The target was the IroE protein from Betaproteobacteria.

Target sequence: MAFGLSAVSAAAGWQVLTPQAGQQIDLQSRSNGVSYRIMVSRPDTPAPAEGYPVLYVLDGNAAFPVAAFIARGIARRSSETGLVPPLVVAVAYPQQDDFNYDGRARDYTPSAPGQPLAAAYGGAERFFQFLQTELKPLIRSRFPVDARRQGIFGHSFGGLFVSYVCLKYPQAFSTCLASSPSLWWENQMVLDQLPTAVPADGLPAFQLTVGALEDELPAGKLSAERRAALLSRPMIAPARKLAQALQALPGQAGRVRFQVLEGENHGFAWLPALARGMEFFVQQP

Starting minibinder sequence: MPLTPIQQMEDFGREHIAPSGEKSDLRAFNSLLSKYHATPPGDRERRQRLLEDLQEFKADFRAYV

Modelled complex:
């Protein structure tokens, strides 16, 4: 490629897109031994004196470019809106594919009684330890962050994880964004642990979303086996029950948003959920 | 050591469905596996349809996690 004519011909052809701006680091967690890819998007606007609000985004391989794009839009309009754009911290895996299905099944599901920790599921407590004791301190040491404005977003099993940790550890995040949470998991175990009173230190703000089409059965032939399995995984009713229980607590109605997203199926519902969730997050005090 | 498609489904059931604790899913998936293995190998069309059901069951399971 020493020829200028070759360079001119290459410049006239299809070219690879420039990668999006941001930073990444690969970490091996001491809590569970898993390797993660952390992707960070920092706002262009100056940090407030208290630091940026921080949004942790699960399924970061797919969600990072979308969350970063939305955060740049918030930043571009911050002088008009008064809203502080978030630092986006996506929790991803060191891979090219948009999803790590085995990794997310392990990391995003709470332990069932009697299940081995090394099984394909039940790793949520160790993944939570990674977030709290390894990732958050690293982010605090590297970036100007507001420790009191810490949000988390997750979809499907990620939404289950968000619901689980935000109810069990209500001081871990200030805002919880659960997209199409898999609340059918383990006989709806998360719903068995709903608070009956507001804890002394409060509850986080919650957004819960589900796609309106998520409980519809597929068109065409459906074996009895597949039908039974799909009917065992209700999406809308458990999410509504969680939202209603939280809204019923004193002072919580204005801090819980529940939406059924018209026209959305399970696979795509996370996109509008993330956009609405990021706006909800930056509006919290 | 590439696995055949049916061996991949057997592994998925053992590694992902059984540990999930979802008993109705496990029964339904094992029902499809049993129907596959009860089908004579010469009935290629029925075996293929059952394999497609197993693959769609796996895809359903993955989609809701």
């Amino acid at each position: 490629m020493a020829f200028g004519l070759s360079a001119v011909s290459a410049a006239a052809g299809w070219q690879v897109l420039t990668p999006q701006a941001g930073q990444q680091i690969d970490l091996q967690s001491r809590s569970n031994g898993v390797s993660y890819r952390i992707m960070v998007s920092r706002p262009d606007t100056p940090a407030p004196a208290e630091g940026y609000p921080v949004l942790y985004v699960l399924d970061g391989n797919a969600a990072f470019p979308v969350a970063a794009f939305i955060a740049r839009g918030i930043a571009r309009r911050s002088s008009e809106t008064g809203l502080v754009p978030p630092l986006v911290v996506a929790v991803a895996y060191p891979q090219q594919d948009d999803f790590n299905y085995d990794g997310r099944a392990r990391d995003y599901t709470p332990s069932a009684p009697g299940q081995p920790l090394a099984a394909a599921y039940g790793g949520a407590e160790r993944f939570f330890q990674f977030l709290q004791t390894e990732l958050k301190p690293l982010i605090r040491s590297r970036f100007p962050v507001d420790a009191r404005r810490q949000g988390i977003f997750g979809h499907s099993f990620g939404g289950l994880f968000v619901s689980y940790v935000c109810l069990k550890y209500p001081q871990a995040f200030s805002t919880c964004l659960a997209s199409s949470p898999s609340l059918w998991w383990e006989n709806q175990m998360v719903l068995d642990q709903l608070p009956t009173a507001v804890p002394a230190d409060g509850l986080p703000a919650f957004q819960l979303t589900v796609g309106a089409l998520e409980d519809e059965l597929p068109a065409g032939k459906l074996s009895a086996e597949r039908r039974a399995a799909l009917l065992s995984r209700p999406m809308i009713a458990p999410a509504r029950k969680l939202a209603q229980a939280l809204q019923a607590l004193p002072g919580q109605a204005g801090r819980v948003r529940f939406q059924v997203l018209e026209g959305e199926n399970h696979g795509f519902a996370w996109l509008p959920a993330l956009a609405r969730g990021m706006e909800f997050f930056v509006q919290q005090p | 050591m590439p696995l055949t498609p049916i061996q991949q489904m057997e592994d998925f059931g053992r590694e992902h469905i059984a540990p999930s604790g979802e008993k109705s899913d496990l029964r339904a998936f094992n029902s499809l596996l049993s129907k596959y293995h009860a089908t004579p190998p010469g009935d290629r069309e029925r075996r293929q349809r059952l394999l497609e059901d197993l693959q769609e069951f796996k895809a359903d399971f993955r989609a809701y996690v």

All structures and effects on binding were predicted computationally rather than measured.

The first variant changed binder His16 to Tyr, in helix 1, and Val65 to Gln, at the C-terminus. It was predicted to bind about as tightly as the starting design, which remained the template for further mutation. Tyr16 kept a backbone hydrogen bond to target Tyr121, hydrogen-bonded to target Asp102, and packed against both and against Ala120. Gln65 retained the backbone bonds to target Arg104, Ser156 and Phe157, and traded packing on Trp184 for a hydrogen bond to Tyr121. Contacts lost elsewhere, with target Glu214 and Glu225, may have offset these additions.

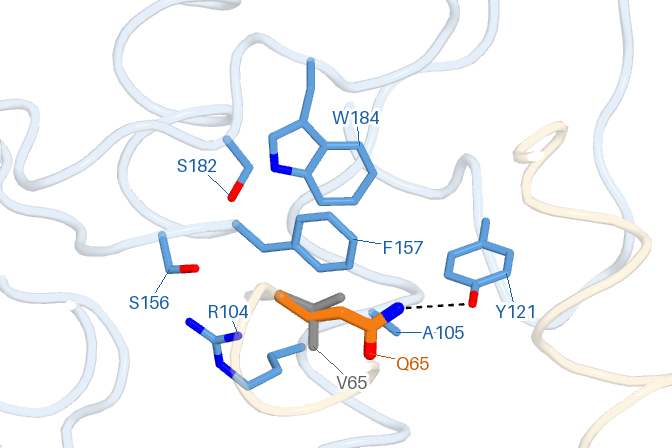
Binder Val65 (gray) to Gln (orange), with target residues including Arg104, Tyr121, Phe157 and Trp184 in blue. Each close-up shows one of several predicted models, with close polar atoms joined by dashes; only those that persist from model to model count as bonds in the text.

Mutating Ala28 to His in helix 2 and Tyr64 to Leu in helix 3 was computed to be highly unfavorable. In the template, Ala28 lay against target Glu225, while Tyr64 nestled among target Leu230, Arg233, Met235 and His266 and hydrogen-bonded to the Glu214 backbone. The variant could not be placed reliably, so crowding by histidine and loss of the tyrosine ring were only possible explanations.

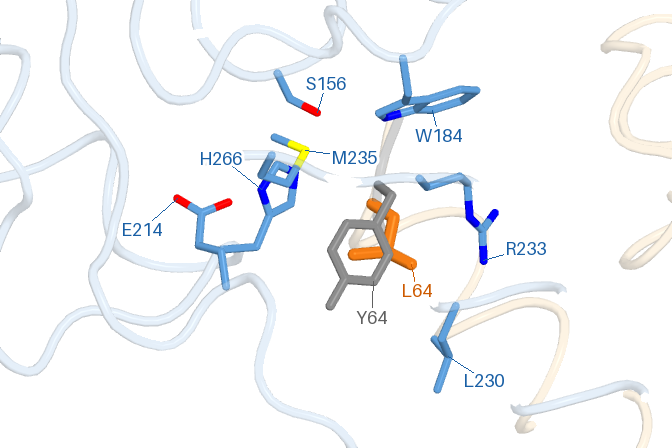
Binder Tyr64 to Leu, with target Glu214, Leu230, Arg233, Met235 and His266.

With Leu32 to Phe in helix 2 and Phe61 to Ser in helix 3, the modelled interaction became much weaker. Leu32 had rested on target Glu225, and Phe61 on target Tyr121. No dependable complex emerged to show whether added bulk at one site or lost aromatic packing at the other mattered more.

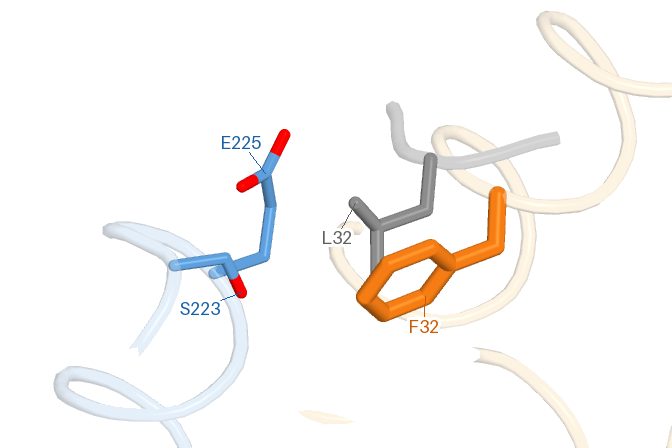
Binder Leu32 to Phe, beside target Ser223 and Glu225.

A variant carrying Ala28 to Tyr and Lys35 to Asn, both in helix 2, was expected to be a far weaker binder. Both original residues met target Glu225, the alanine through packing and the lysine through a salt bridge. The new arrangement was uncertain, but a short, neutral asparagine cannot supply that charge pair, and tyrosine may have been too large.

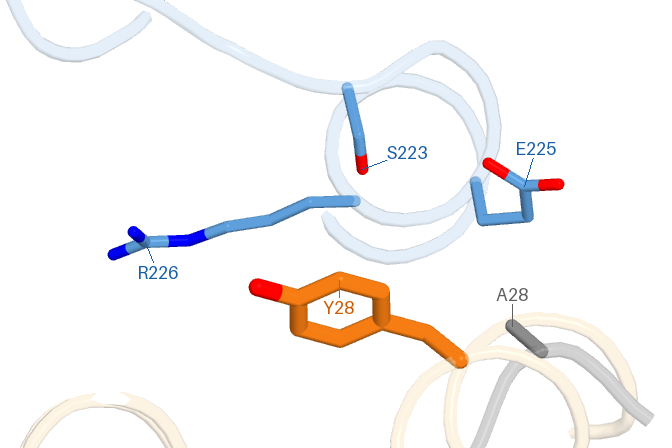
Binder Ala28 to Tyr, near target Ser223, Glu225 and Arg226.

Glu56 to Leu, in helix 3, was combined with Val65 to Gln, and this variant was predicted to bind much more tightly. Leu56 lay against target Arg226, as the glutamate had, and Gln65 again hydrogen-bonded to target Tyr121. Binder Arg62 and Tyr64 lost packing on target Tyr101 and Leu230, respectively. Leucine may better suit the aliphatic stretch of the arginine side chain. The neutral result of the earlier Gln65 pairing also pointed toward Leu56, although neither mutation was tested alone. This variant became the template.

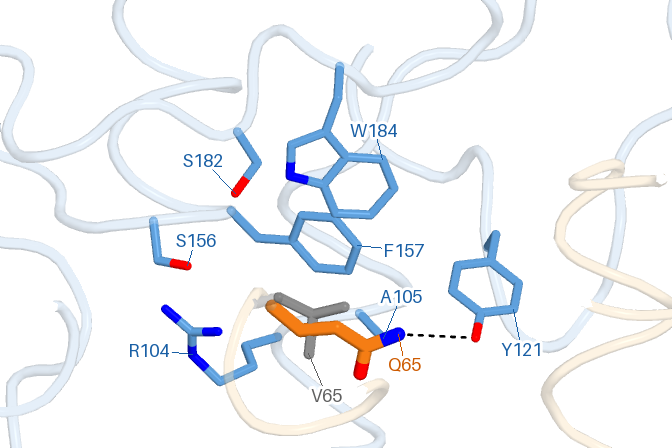
Binder Val65 to Gln, with target Arg104, Tyr121, Ser156, Phe157 and Trp184.

On this template, Ser24 to Tyr in helix 2 and Asp60 to Thr in helix 3 greatly weakened the modelled interaction. Ser24 had only grazed target Ser232, whereas Asp60 had formed a salt bridge with target Arg226 and packed against Leu230. Removal of that charge was a plausible cause, but the variant had no trustworthy placement, and the bulky tyrosine could also have contributed.

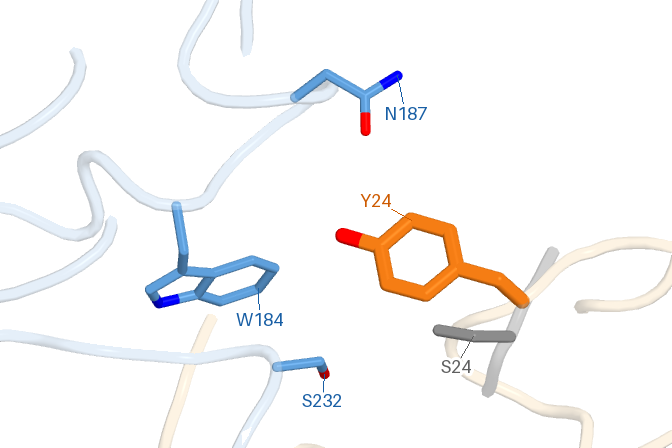
Binder Ser24 to Tyr, overlaid on the template's pose, with target Trp184, Asn187 and Ser232.

The helix 3 pair Asp60 to Glu and Arg62 to Val was computed to be strongly unfavorable. The original residues had formed salt bridges with target Arg226 and Asp102, respectively. Valine removed one charge, while glutamate kept the other on a longer side chain that may have fitted poorly. The predicted complex was too uncertain to separate these effects.

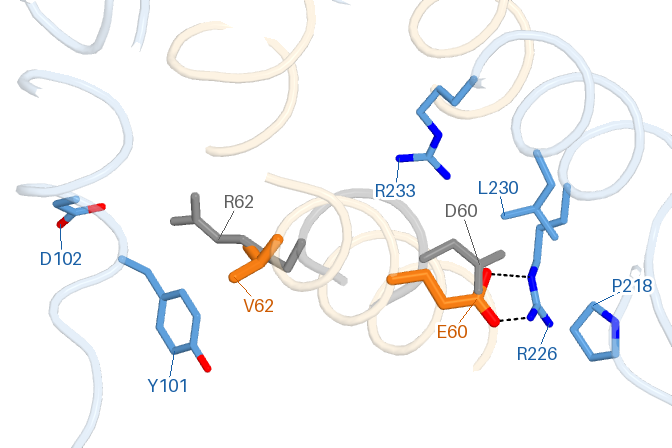
Binder Asp60 to Glu and Arg62 to Val, with target Tyr101, Asp102, Arg226 and Leu230.

Changing Lys35 to Thr and Asp60 to Ile gave a variant predicted to bind far more weakly. No reliable binding mode was found. Both replacements were uncharged, so the result may reflect the loss of salt bridges to the adjacent target residues Glu225 and Arg226.

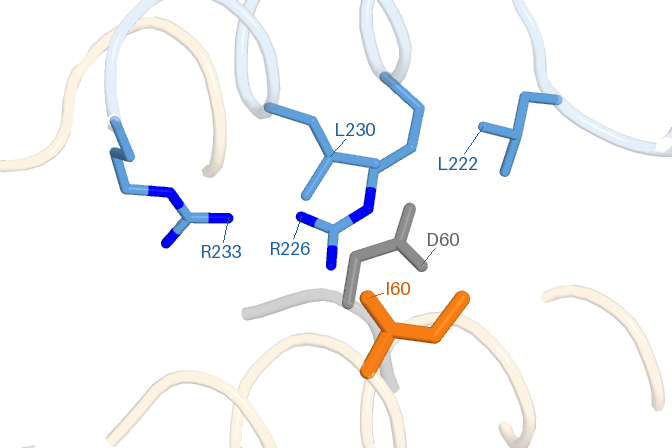
Binder Asp60 to Ile, among target Leu222, Arg226, Leu230 and Arg233.

When Ala28 to Tyr was paired with Ser31 to Asn in helix 2, a much weaker binder was expected. Both template residues had sat against target Glu225, with Ser31 also hydrogen-bonding to it. The variant's contacts could not be assigned, but larger side chains may have kept helix 2 from approaching the glutamate closely.

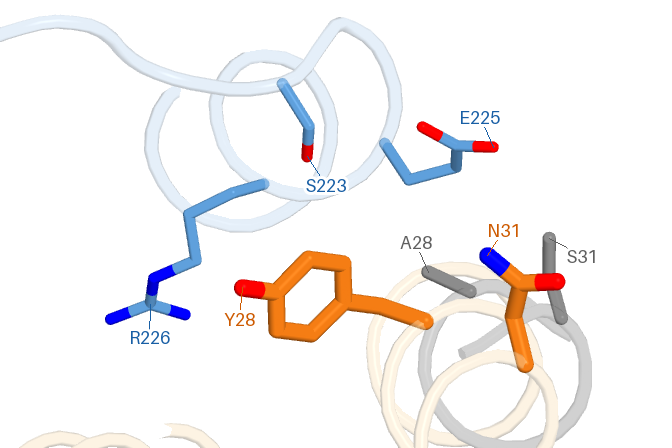
Binder Ala28 to Tyr and Ser31 to Asn, with target Ser223, Glu225 and Arg226.

The modelled interaction became far weaker with Leu32 to Pro in helix 2 and Asp53 to Gly in helix 3. Leu32 had packed against target Glu225, and Asp53 had hydrogen-bonded to target Ser223 while lying near the like charge of Glu225. Proline and glycine both tend to destabilize the middle of a helix, although no credible complex was available to support that explanation.

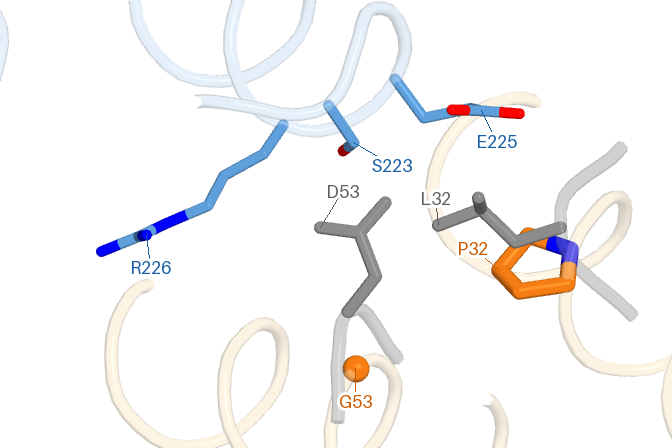
Binder Leu32 to Pro and Asp53 to Gly, near target Ser223, Glu225 and Arg226.

Glu15 to Asp in helix 1, together with Ser31 to Gly, was computed to be unfavorable. Either acid at position 15 only brushed target Ala120. Gly31 lost the serine's hydrogen bond and packing with target Glu225, and binder Glu22 no longer rested on target Trp184. These contacts suggested position 31 as the likelier cause, without isolating it.

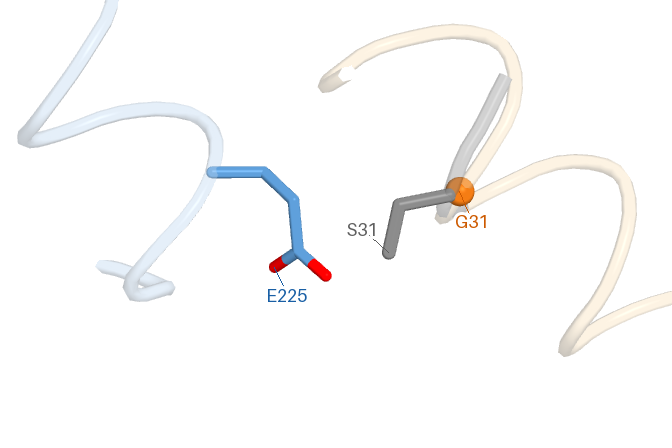
Binder Ser31 to Gly, opposite target Glu225.

A variant with Ile17 to Phe in helix 1 and Ser24 to Val was predicted to bind more tightly. Ile17 had made no persistent contact, and Phe17 only just reached target Ala118. Val24 packed against target Ala228 and Ser232, suggesting that a compact nonpolar group suited these small residues better than serine did. Around target Tyr121, binder His16 exchanged its backbone hydrogen bond for a side-chain bond and packing, while binder Pro19 and Ser20 lost their packing. Both mutations were carried into the template.

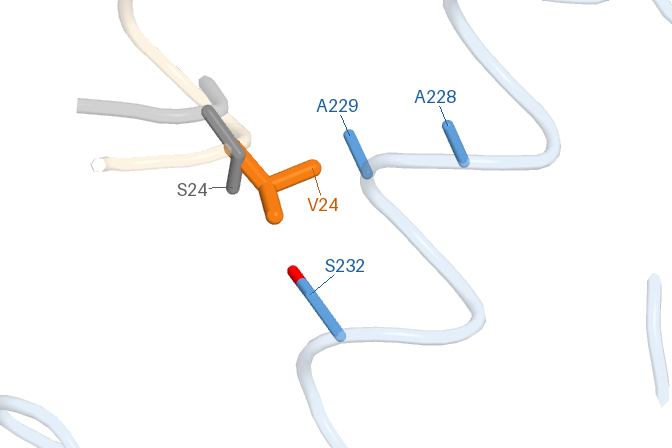
Binder Ser24 to Val, with target Ala228, Ala229 and Ser232.

Reverting Phe17 to Ile while changing Asp25 to Pro strengthened the modelled interaction. Position 25 gave up a salt bridge with target Arg233 and instead packed against target Ala229. It lay near the start of helix 2, where proline is generally better tolerated than mid-helix and may have steadied the backbone. Ile17 again made no lasting contact, and binder His16, Pro19 and Ser20 resumed their earlier interactions with target Tyr121. The share due to each mutation was unresolved, and the variant became the template.

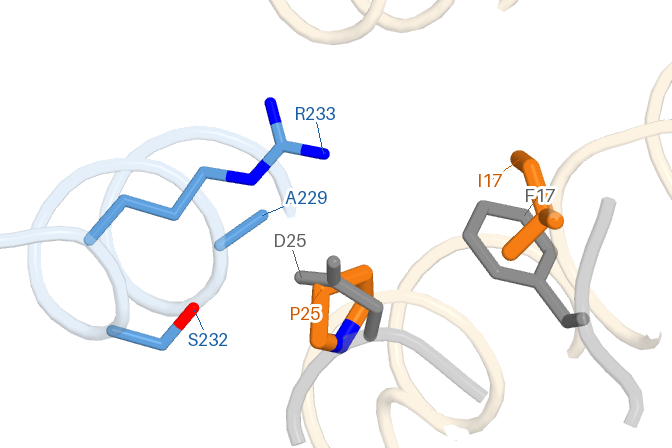
Binder Asp25 to Pro and Phe17 to Ile, with target Ala229, Ser232 and Arg233.

Ala28 to Arg with Lys35 to Asn was expected to yield a weaker binder. Arg28 lay against target Glu225 and Ala228 but formed no salt bridge to replace that of Lys35. Asn35 scarcely reached Glu225, and binder Ser31 lost both its hydrogen bond and its packing there. Moving the positive charge along helix 2 thus appeared to loosen the arrangement around this glutamate.

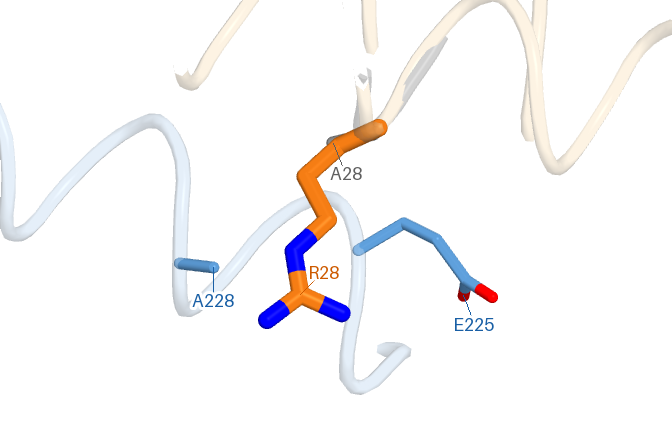
Binder Ala28 to Arg, beside target Glu225 and Ala228.

Ser20 to Ala in helix 1 and Phe61 to Gln were together computed to be unfavorable. Ala20 stayed against target Tyr121 and added packing on Trp185. In this template, Phe61 had packed against target Arg233 and bonded to it through the backbone, whereas Gln61 offered only a hydrogen bond. Binder Pro25 gained contact with Arg233, but binder Phe57 lost contact with target Glu225. Loss of the aromatic ring may have outweighed the gains, and the template was retained.

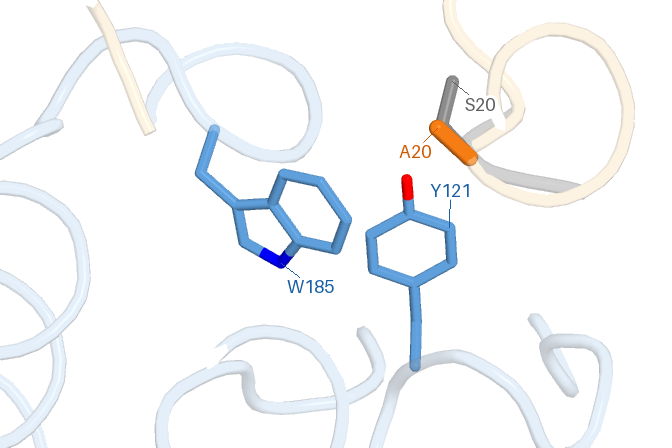
Binder Ser20 to Ala, with target Tyr121 and Trp185.

The best design in the series carried Ser24 to Val, Asp25 to Pro, Glu56 to Leu and Val65 to Gln. It was predicted to bind much more tightly than the starting design, with a confidently modelled interface.

Final sequence: MPLTPIQQMEDFGREHIAPSGEKVPLRAFNSLLSKYHATPPGDRERRQRLLEDLQLFKADFRAYQ

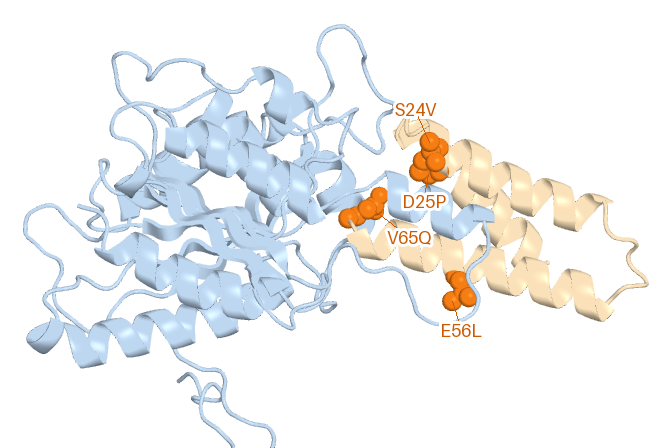
The final complex, with the target in pale blue, the binder in pale orange and side chains that differ from the start as orange spheres.

Overall, the predictions favored a binder that fitted closely against the target helix bearing Glu225 and Arg226. Target Glu225 was met by a small residue at binder position 28, a hydrogen-bonding serine at 31, leucine at 32 and a positive lysine at 35. Target Arg226 was met by a short acid at binder position 60 and by nonpolar Leu56 and Phe57. Compact nonpolar residues at binder positions 24 and 25 covered target Ala228, Ala229 and Ser232, while aromatic Phe61 and Tyr64 lay against target Arg233, Leu230 and His266. Binder helix 1 contacted target Tyr121, and binder Arg62 paired with target Asp102. The backbone of binder residue 65, whether valine or glutamine, bonded to target Arg104, Ser156 and Phe157.

The predictions disfavored bulky residues at binder position 28, replacement of Ser31, Leu32, Lys35 or Asp60, removal of the aromatic rings at 61 and 64, and helix-breaking residues within the body of a helix. Because every variant paired two mutations, these preferences remained inferences, best supported where several substitutions at one position pointed the same way.